Side-chain swaps in a nanobody against a bacterial DeoR-type helix-turn-helix domain

The target was a bacterial HTH deoR-type domain-containing protein, possibly one domain of it, with the sequence: MRDSVGKQISVSERQIKLIEKLKEIGEISVPDARQVLPMVSDDTILRDFNDLVEKKIIKKKGHTKGARYILK

The starting design was a 123-residue nanobody: QVQLVESGGGLVQAGGSLRLSCTASGRTFSIFTMAWFRQAPGKERDRVSAIIGERNIVWYHDSVKGRFTISRDNAKNTVYLQMNSLKPEDTAVYYCAARLDGPGGRRLSPYYWGQGTQVTVSS

Backbone model:
């Protein structure tokens, strides 16, 4: 019974586009995210990234300007 | 190359349920993004759900969220779509699709496509 597999990690429409871009280019930044989400603010992109980090789907590299994200 | 075979379609009354299966051959199943698409007559083929990589990272189109559940069984190289609370608007040919997730910024294979399975939901 597949329904008892345990938790699934659900992602939003924006987030699946970010993950797909990340898988294409190896690591992703906010400028990269704008290419696939051109109508979305940087604040929203950052919130989407932070949610993905919290879900342990991606991790953040660096803490200064130009932060990048990779698959965890 | 990858071959995909869908099954489980049919005719069902509104409010009913169907479980679609898609079995993959040719490559290690867990390295693909697996997705279900559907195409109604006169409409474009639209993605309804996806499951990404080895983990249970899933996405659902808003029109099916809460009613459809995607899952996979890597031991059987099979992805499933459990469809509950079916509506006449869910009537379509459903396609299983797979895309190889490339490492290091190299991807996207085209989608590999199954032949499709008809789902018809009567009022």
């Amino acid at each position: 019974m597949r329904d008892s597999v345990g938790k699934q990690i659900s992602v939003s429409e924006r987030q699946i586009k970010l993950i797909e871009k990340l898988k294409e280019i190896g690591e992703i930044s906010v400028p990269d995210a704008r290419q696939v989400l051109p109508m979305v603010s940087d604040d929203t992109i950052l919130r989407d990234f932070n949610d993905l980090v919290e879900k342990k789907i991606i991790k953040k590299k660096g803490h200064t300007k130009g932060a990048r994200y990779i698959l965890k | 190359q990858v071959q995909l075979v869908e099954s489980g379609g049919g005719l069902v009354q509104a409010g009913g349920s169907l479980r679609l299966s898609c079995t993959a051959s040719g490559r290690t199943f867990s390295i693909f993004t697996m997705a279900w698409f559907r195409q109604a007559p006169g409409k474009e083929r639209d993605r309804v759900s996806a499951i990404i990589g080895e983990r249970n990272i899933v996405w659902y189109h808003d029109s099916v969220k809460g009613r459809f559940t995607i899952s996979r069984d890597n031991a059987k190289n099979t992805v499933y779509l459990q469809m509950n609370s079916l509506k006449p608007e869910d009537t379509a040919v459903y396609y299983c699709a797979a895309r190889l997730d490339g490492p290091g910024g190299r991807r996207l294979s085209p989608y590999y496509w199954g032949q499709g399975t008809q789902v018809t939901v009567s009022s």

Numbering runs sequentially along each chain, without an antibody scheme. All structures were computed, and every binding outcome was a prediction, not a measurement.

In CDR2, the binder's Asn56 and Val58 paired backbone to backbone with a target loop at Ile9 and Val11. Binder Ile52 and Trp59 lay against the adjoining helix, where framework Arg47 formed a salt bridge with target Glu20. CDR3 reached target Lys23 and Glu24. Each variant was built on and compared with the best design so far, called the template.

1. I57R/R107Y replaced the binder's Ile57, which rested against target Val11 and Ile57, and Arg107, which lay against target Glu24. The pair seemed to hurt predicted binding severely. No reliable placement emerged. A charge on a nonpolar patch is a plausible cause, although the swaps were not separated.

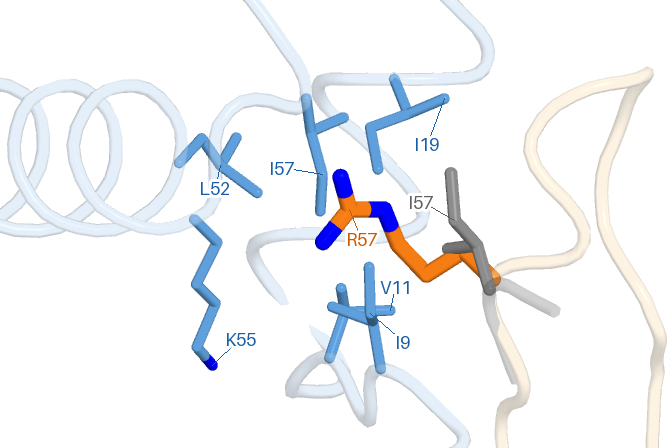
I57R overlaid on the template's pose near target Val11 and Ile57, with the old side chain gray, the new one orange and target residues blue. Each close-up shows one of several predicted models, with close polar atoms joined by dashes; the discussion ignores those that don't recur across predictions.

2. I52P/N56R changed two CDR2 residues: Ile52 contacted target Ile16 and Lys23, and Asn56 contacted target Gln8 and Ile9. Predicted affinity decreased sharply. The model could not settle on a complex. Proline restricts the backbone and may have distorted CDR2, but the arginine could also have been responsible.

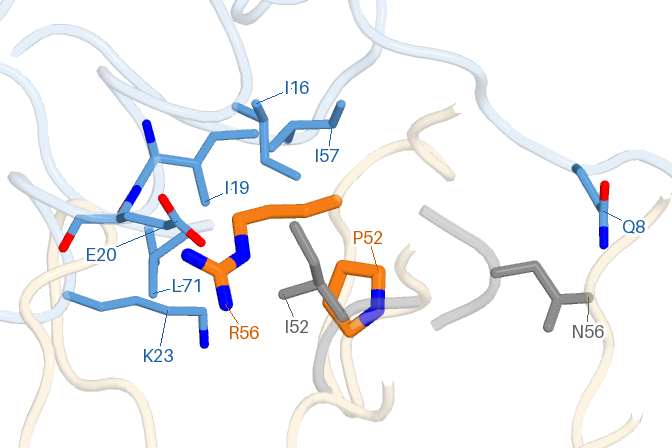
I52P and N56R overlaid on the template's pose near target Gln8, Ile16 and Lys23.

3. I52Y put an aromatic ring at the binder position facing target Ile16 and Lys23. The variant was predicted to perform far worse than the template. Its position on the target was unresolved, suggesting that tyrosine was too bulky or polar for this site.

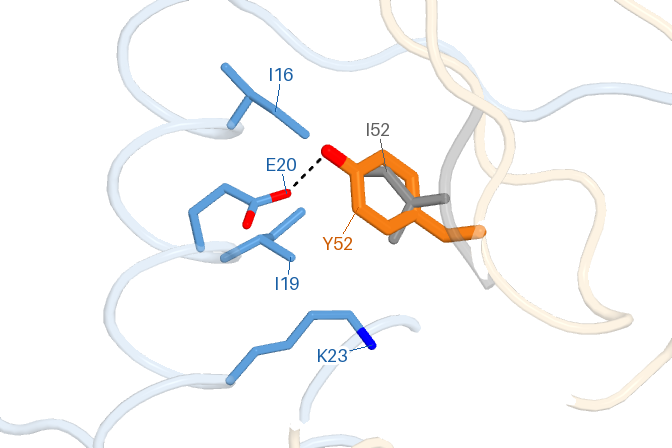
I52Y beside target Ile16, Ile19, Glu20 and Lys23.

4. V58F enlarged the binder's Val58, which touched target Gln8 and Ser10 and paired with the backbone of Ile9 and Val11. The modelled result was a much looser partner. No dependable pose was found, and the contacts did not show why.

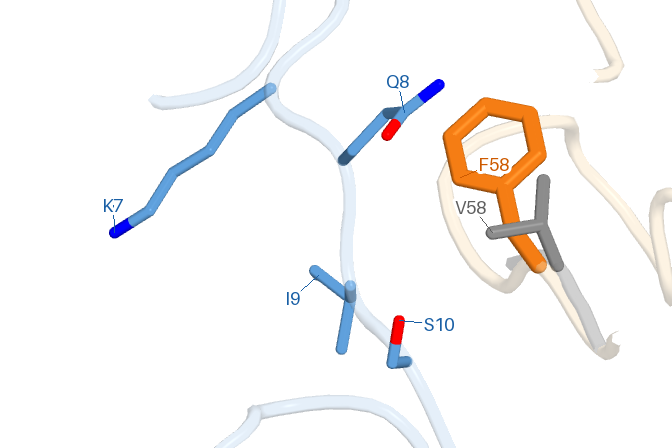
V58F beside target Lys7, Gln8, Ile9 and Ser10.

5. D101N neutralized the CDR3 aspartate that formed a salt bridge with target Lys23. The outcome was a predicted gain in binding, and the variant became the template. Asn101 only grazed Lys23, and the pose shifted. Binder Phe32 met target Ile19 and Lys23, and binder Thr33 hydrogen-bonded to Glu20, while Arg47 lost its salt bridge and Val58 left Ser10. Bringing CDR1 onto the helix probably outweighed these losses.

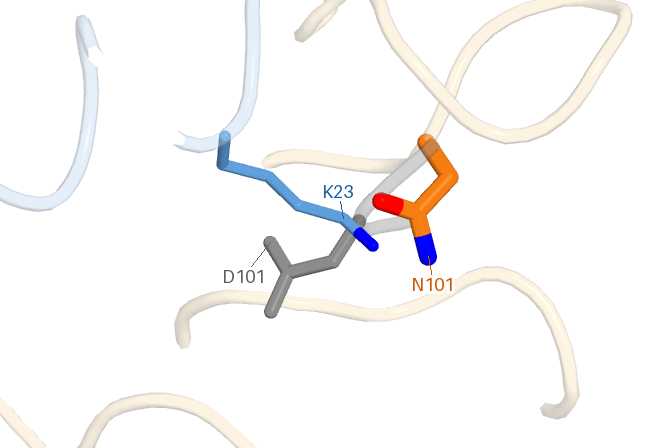
D101N beside target Lys23.

6. I52L substituted an isomer for the binder's Ile52, now resting on target Ile16. The swap seemed neutral for predicted binding and was not kept. Leu52 touched both Ile16 and Ile19, so this site apparently accepted either aliphatic shape.

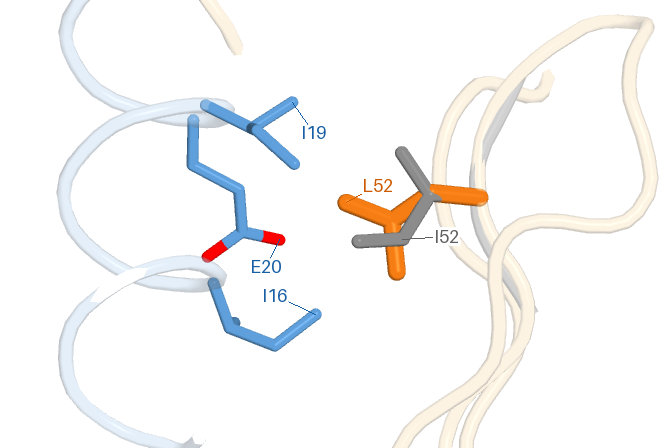
I52L beside target Ile16, Ile19 and Glu20.

7. T33P/Y111G replaced CDR1 Thr33, hydrogen-bonded to target Glu20, and CDR3 Tyr111, which brushed the same residue. Computed affinity decreased greatly. Pro33 lay against Glu20 and Lys23, Gly111 made no lasting contact, and binder Phe32 left Ile19 and Lys23. Despite added CDR2 contacts, displacing Phe32 may have been costly, and either swap could have done it.

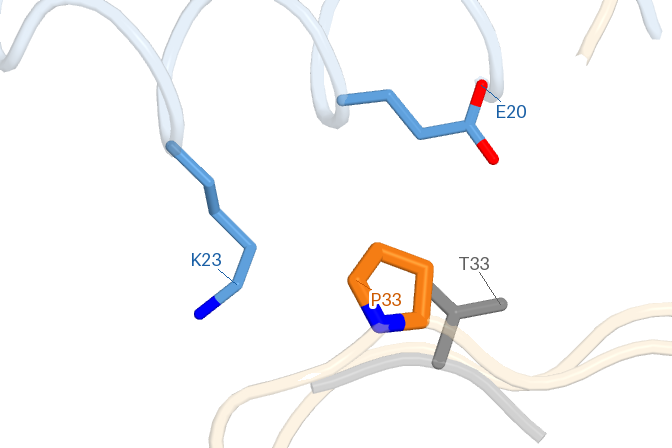
T33P beside target Glu20 and Lys23.

8. I52V/I57K shortened the binder residue on target Ile16 and put a charge on the one facing target Val11 and Ile57. The variant's predicted performance fell far below the template's. It could not be placed reliably. As in variant 1, a cation on the nonpolar patch was suspect, though Val52 may have contributed.

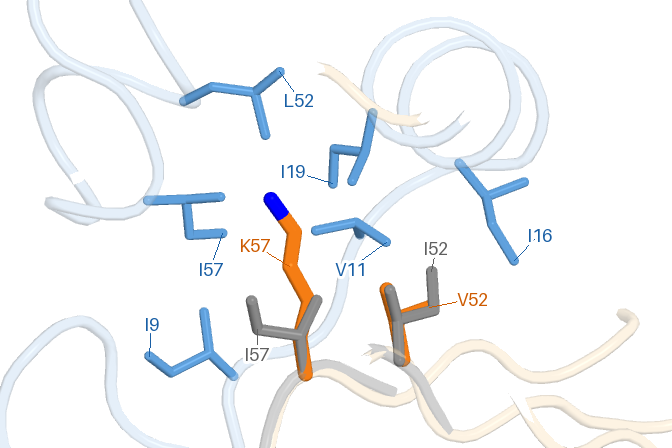
I52V and I57K overlaid on the template's pose near target Val11, Ile16 and Ile57.

9. I57K/R99D combined that lysine with a charge reversal at CDR3 Arg99, which formed a salt bridge with target Glu20. The target was predicted to find this a far looser partner. The complex was again unresolved. Lys57 could explain this, as could repulsion between Asp99 and Glu20.

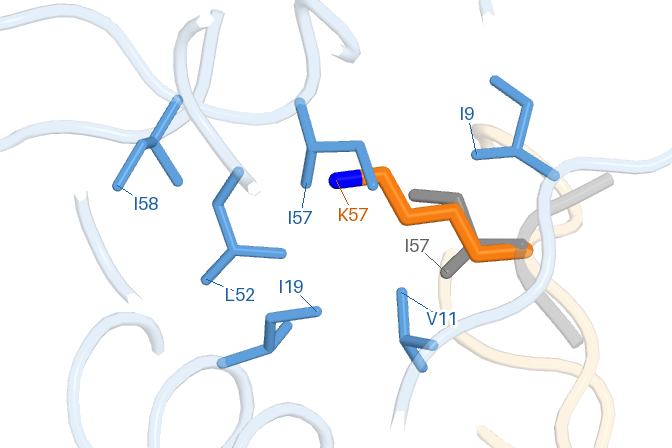
I57K overlaid on the template's pose near target Ile9, Val11 and Ile57.

10. F29S/W59F replaced the binder's Phe29, which had no persistent target contact, and Trp59, which covered target Ser12, Glu13 and Ile16. The outcome was a computed gain in binding, and both swaps entered the template. Phe59 covered the same residues, Ser29 stayed clear, and binder Arg107 gained a backbone hydrogen bond with Lys23. The smaller ring may have fitted better, but an indirect effect of Ser29 remained possible.

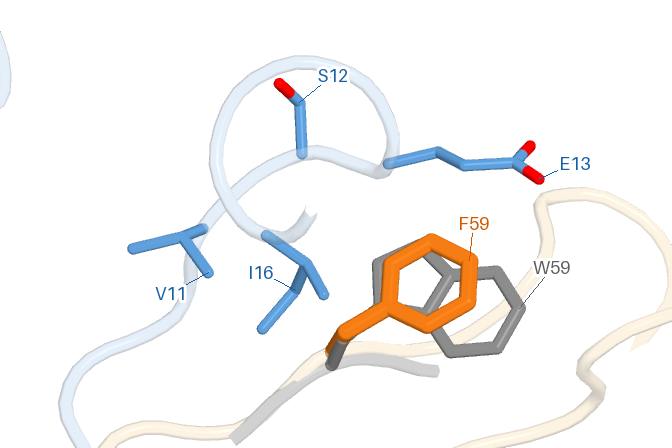
W59F beside target Val11, Ser12, Glu13 and Ile16.

11. R55K/R99Y changed the binder's Arg55, in light contact with target Ile9, and Arg99, salt-bridged to target Glu20 and Glu24. The pair seemed to leave predicted binding unchanged and was dropped. Lys55 skimmed target Lys56 and Lys72, while Tyr99 lay on Glu20 and hydrogen-bonded to its backbone, perhaps offsetting the lost salt bridges.

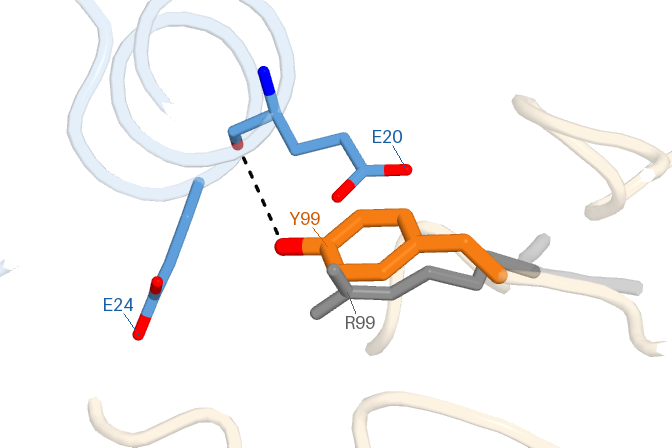
R99Y beside target Glu20 and Glu24.

12. F59T removed the binder's ring from target Ser12, Glu13 and Ile16. Predicted affinity was essentially unaltered, and Phe59 stayed. Thr59 touched Val11 and Ile16 and hydrogen-bonded to the backbone of Val11 and Glu13. These polar contacts probably compensated for the smaller surface.

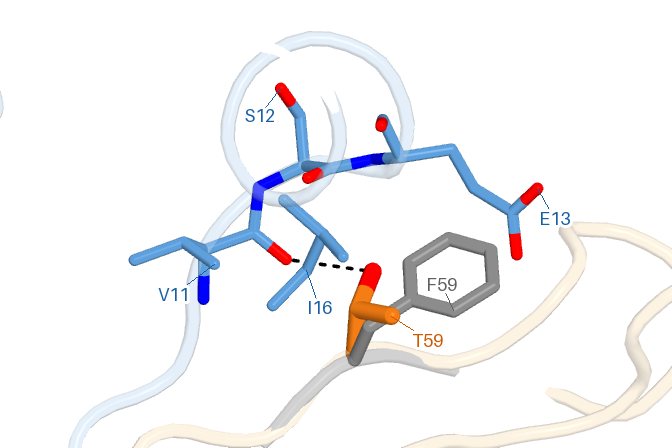
F59T beside target Val11, Ser12, Glu13 and Ile16.

13. V58W/G105E enlarged two binder residues that bonded through the backbone, Val58 with target Ile9 and Val11, and Gly105 with target Lys23. The variant was predicted to perform on par with the template, which was retained. Those bonds survived, although binder Tyr60 and Ile70 lost theirs to Gln8. Since tryptophan was accommodated here, bulk alone could not explain the V58F result on the starting design.

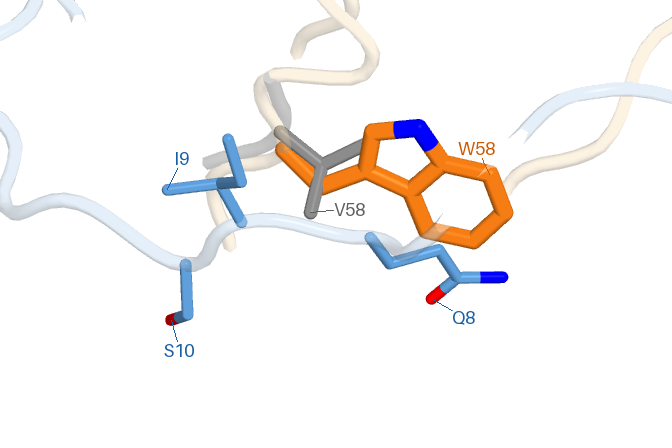
V58W beside target Gln8, Ile9 and Ser10.

14. F59W/P110A restored the binder's tryptophan over target Ser12, Glu13 and Ile16 and replaced CDR3 Pro110, which had no regular target contact. The modelled result was a looser partner. Trp59 touched the same residues, Ala110 stayed clear, and binder Arg99 lay less closely against Glu20. This fitted a preference for phenylalanine over tryptophan, but losing proline might also have loosened CDR3.

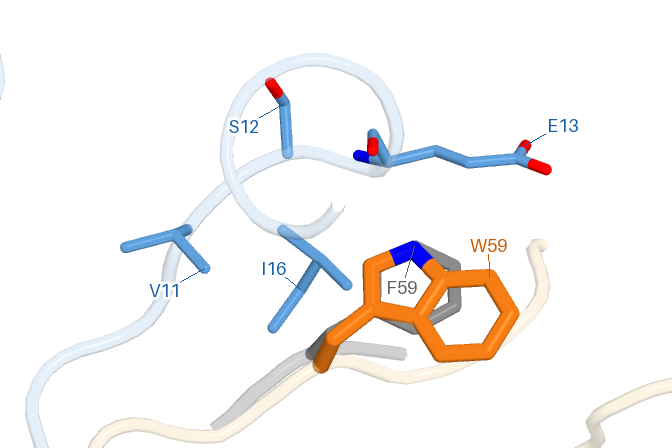
F59W beside target Val11, Ser12, Glu13 and Ile16.

15. I52L/R99Q changed the binder's Ile52, on target Ile16 and Ile19, and Arg99, paired with target Glu20 and Glu24. The outcome was no real change in predicted binding, so the template stood. Leu52 kept its contacts and Gln99 only grazed Glu20, while binder Thr33 lost its bond to Glu20 and Leu108 left Glu24. The Arg99 salt bridges again appeared dispensable.

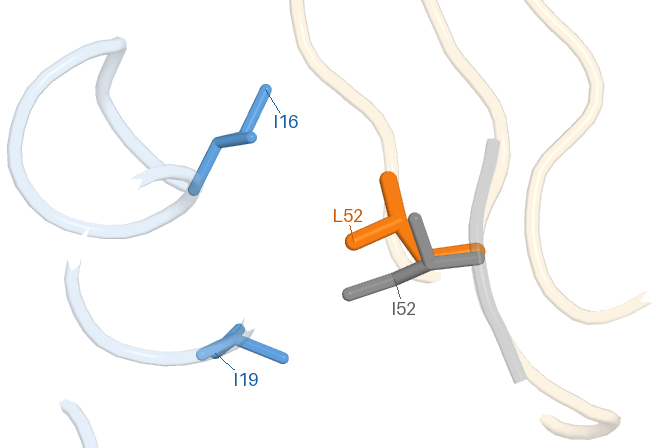
I52L beside target Ile16 and Ile19.

16. T33S/I57V trimmed the binder's Thr33, bonded to target Glu20, and Ile57, set against target Val11 and Ile57. The pair seemed neutral for computed binding and was not adopted. Ser33 lost the bond and Val57 kept both contacts, suggesting that the bond mattered little and that a smaller aliphatic residue sufficed at 57.

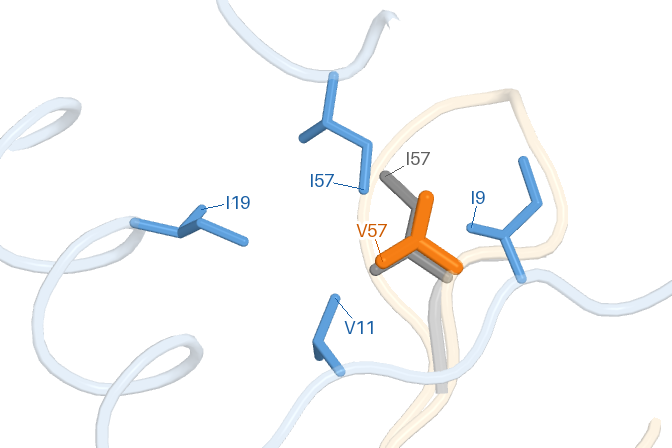
I57V beside target Ile9, Val11, Ile19 and Ile57.

17. T33M/R107G replaced the same threonine, bonded to target Glu20, and the binder's Arg107, whose backbone paired with target Lys23. Predicted affinity increased, and this variant became the template. Met33 stretched across Ile16 and Glu20, while Gly107 only brushed Lys23 and Glu24. Extra nonpolar coverage of the helix was a likely reason, though glycine may also have let CDR3 adjust.

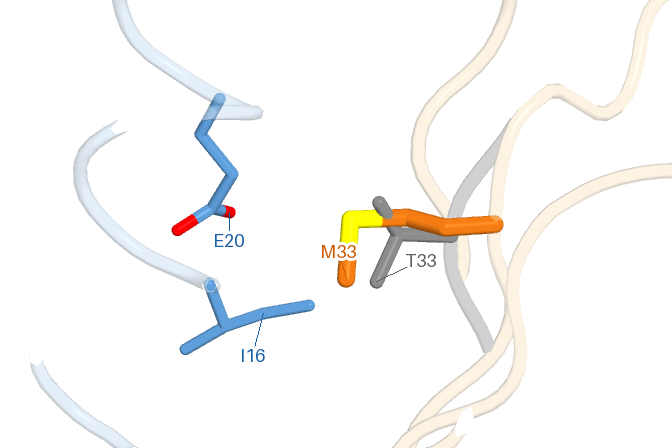
T33M beside target Ile16 and Glu20.

18. F59Y/L108N added a hydroxyl to the binder's ring over target Ser12, Glu13 and Ile16, and replaced CDR3 Leu108, which spanned target Glu20, Lys23 and Glu24. The variant was predicted to perform worse than the template. Tyr59 additionally reached Val11, and Asn108 bonded to the Glu20 backbone but left Glu24. Binder Phe32 lost Leu71, Met33 lost Ile16, and Arg47 moved its salt bridge from Glu20 to Glu13. Reduced nonpolar contact probably cost binding, though neither swap was isolated.

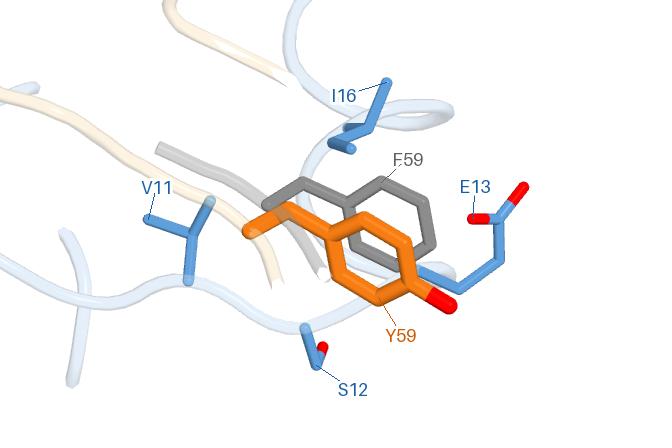
F59Y beside target Val11, Ser12, Glu13 and Ile16.

The best design was variant 17, carrying F29S/T33M/W59F/D101N/R107G. Its interface was modelled with confidence, and its predicted binding was far better than that of the starting design. Its sequence was: QVQLVESGGGLVQAGGSLRLSCTASGRTSSIFMMAWFRQAPGKERDRVSAIIGERNIVFYHDSVKGRFTISRDNAKNTVYLQMNSLKPEDTAVYYCAARLNGPGGRGLSPYYWGQGTQVTVSS

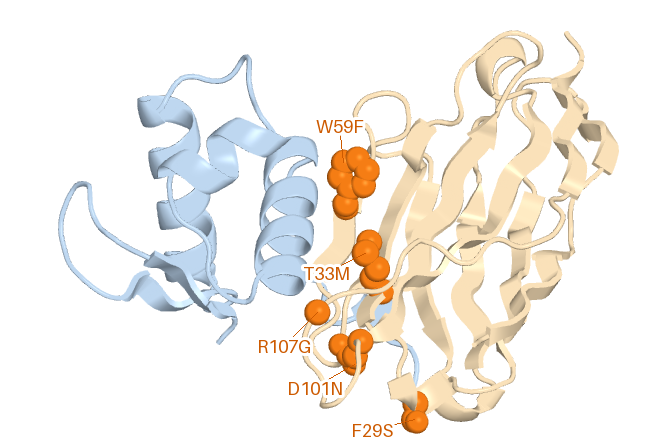
The final complex, with the target pale blue, the binder pale orange and side chains that differ from the start as orange spheres.

The predictions favored a binder that paired the backbone of residues 56 and 58 with target Ile9 and Val11 and covered the neighboring helix with nonpolar side chains. They favored Ile or Leu at binder position 52, on target Ile16 and Ile19, and Ile or Val at 57, on target Val11 and Ile57. Phe or Thr served at 59. The best design also laid Phe32, Met33 and Leu108 along the helix between target Ile16 and Glu24.

Salt bridges appeared less important. Neutral Asn was preferred to Asp at binder position 101, despite the nearby target lysine, and variants with Tyr or Gln in place of Arg99 held level. The predictions argued against Tyr52 and, on the starting design, Phe58. On the evidence of paired swaps only, they also disfavored a positive charge at 57, proline at 33 or 52, Asp99, and the Tyr59/Asn108 combination.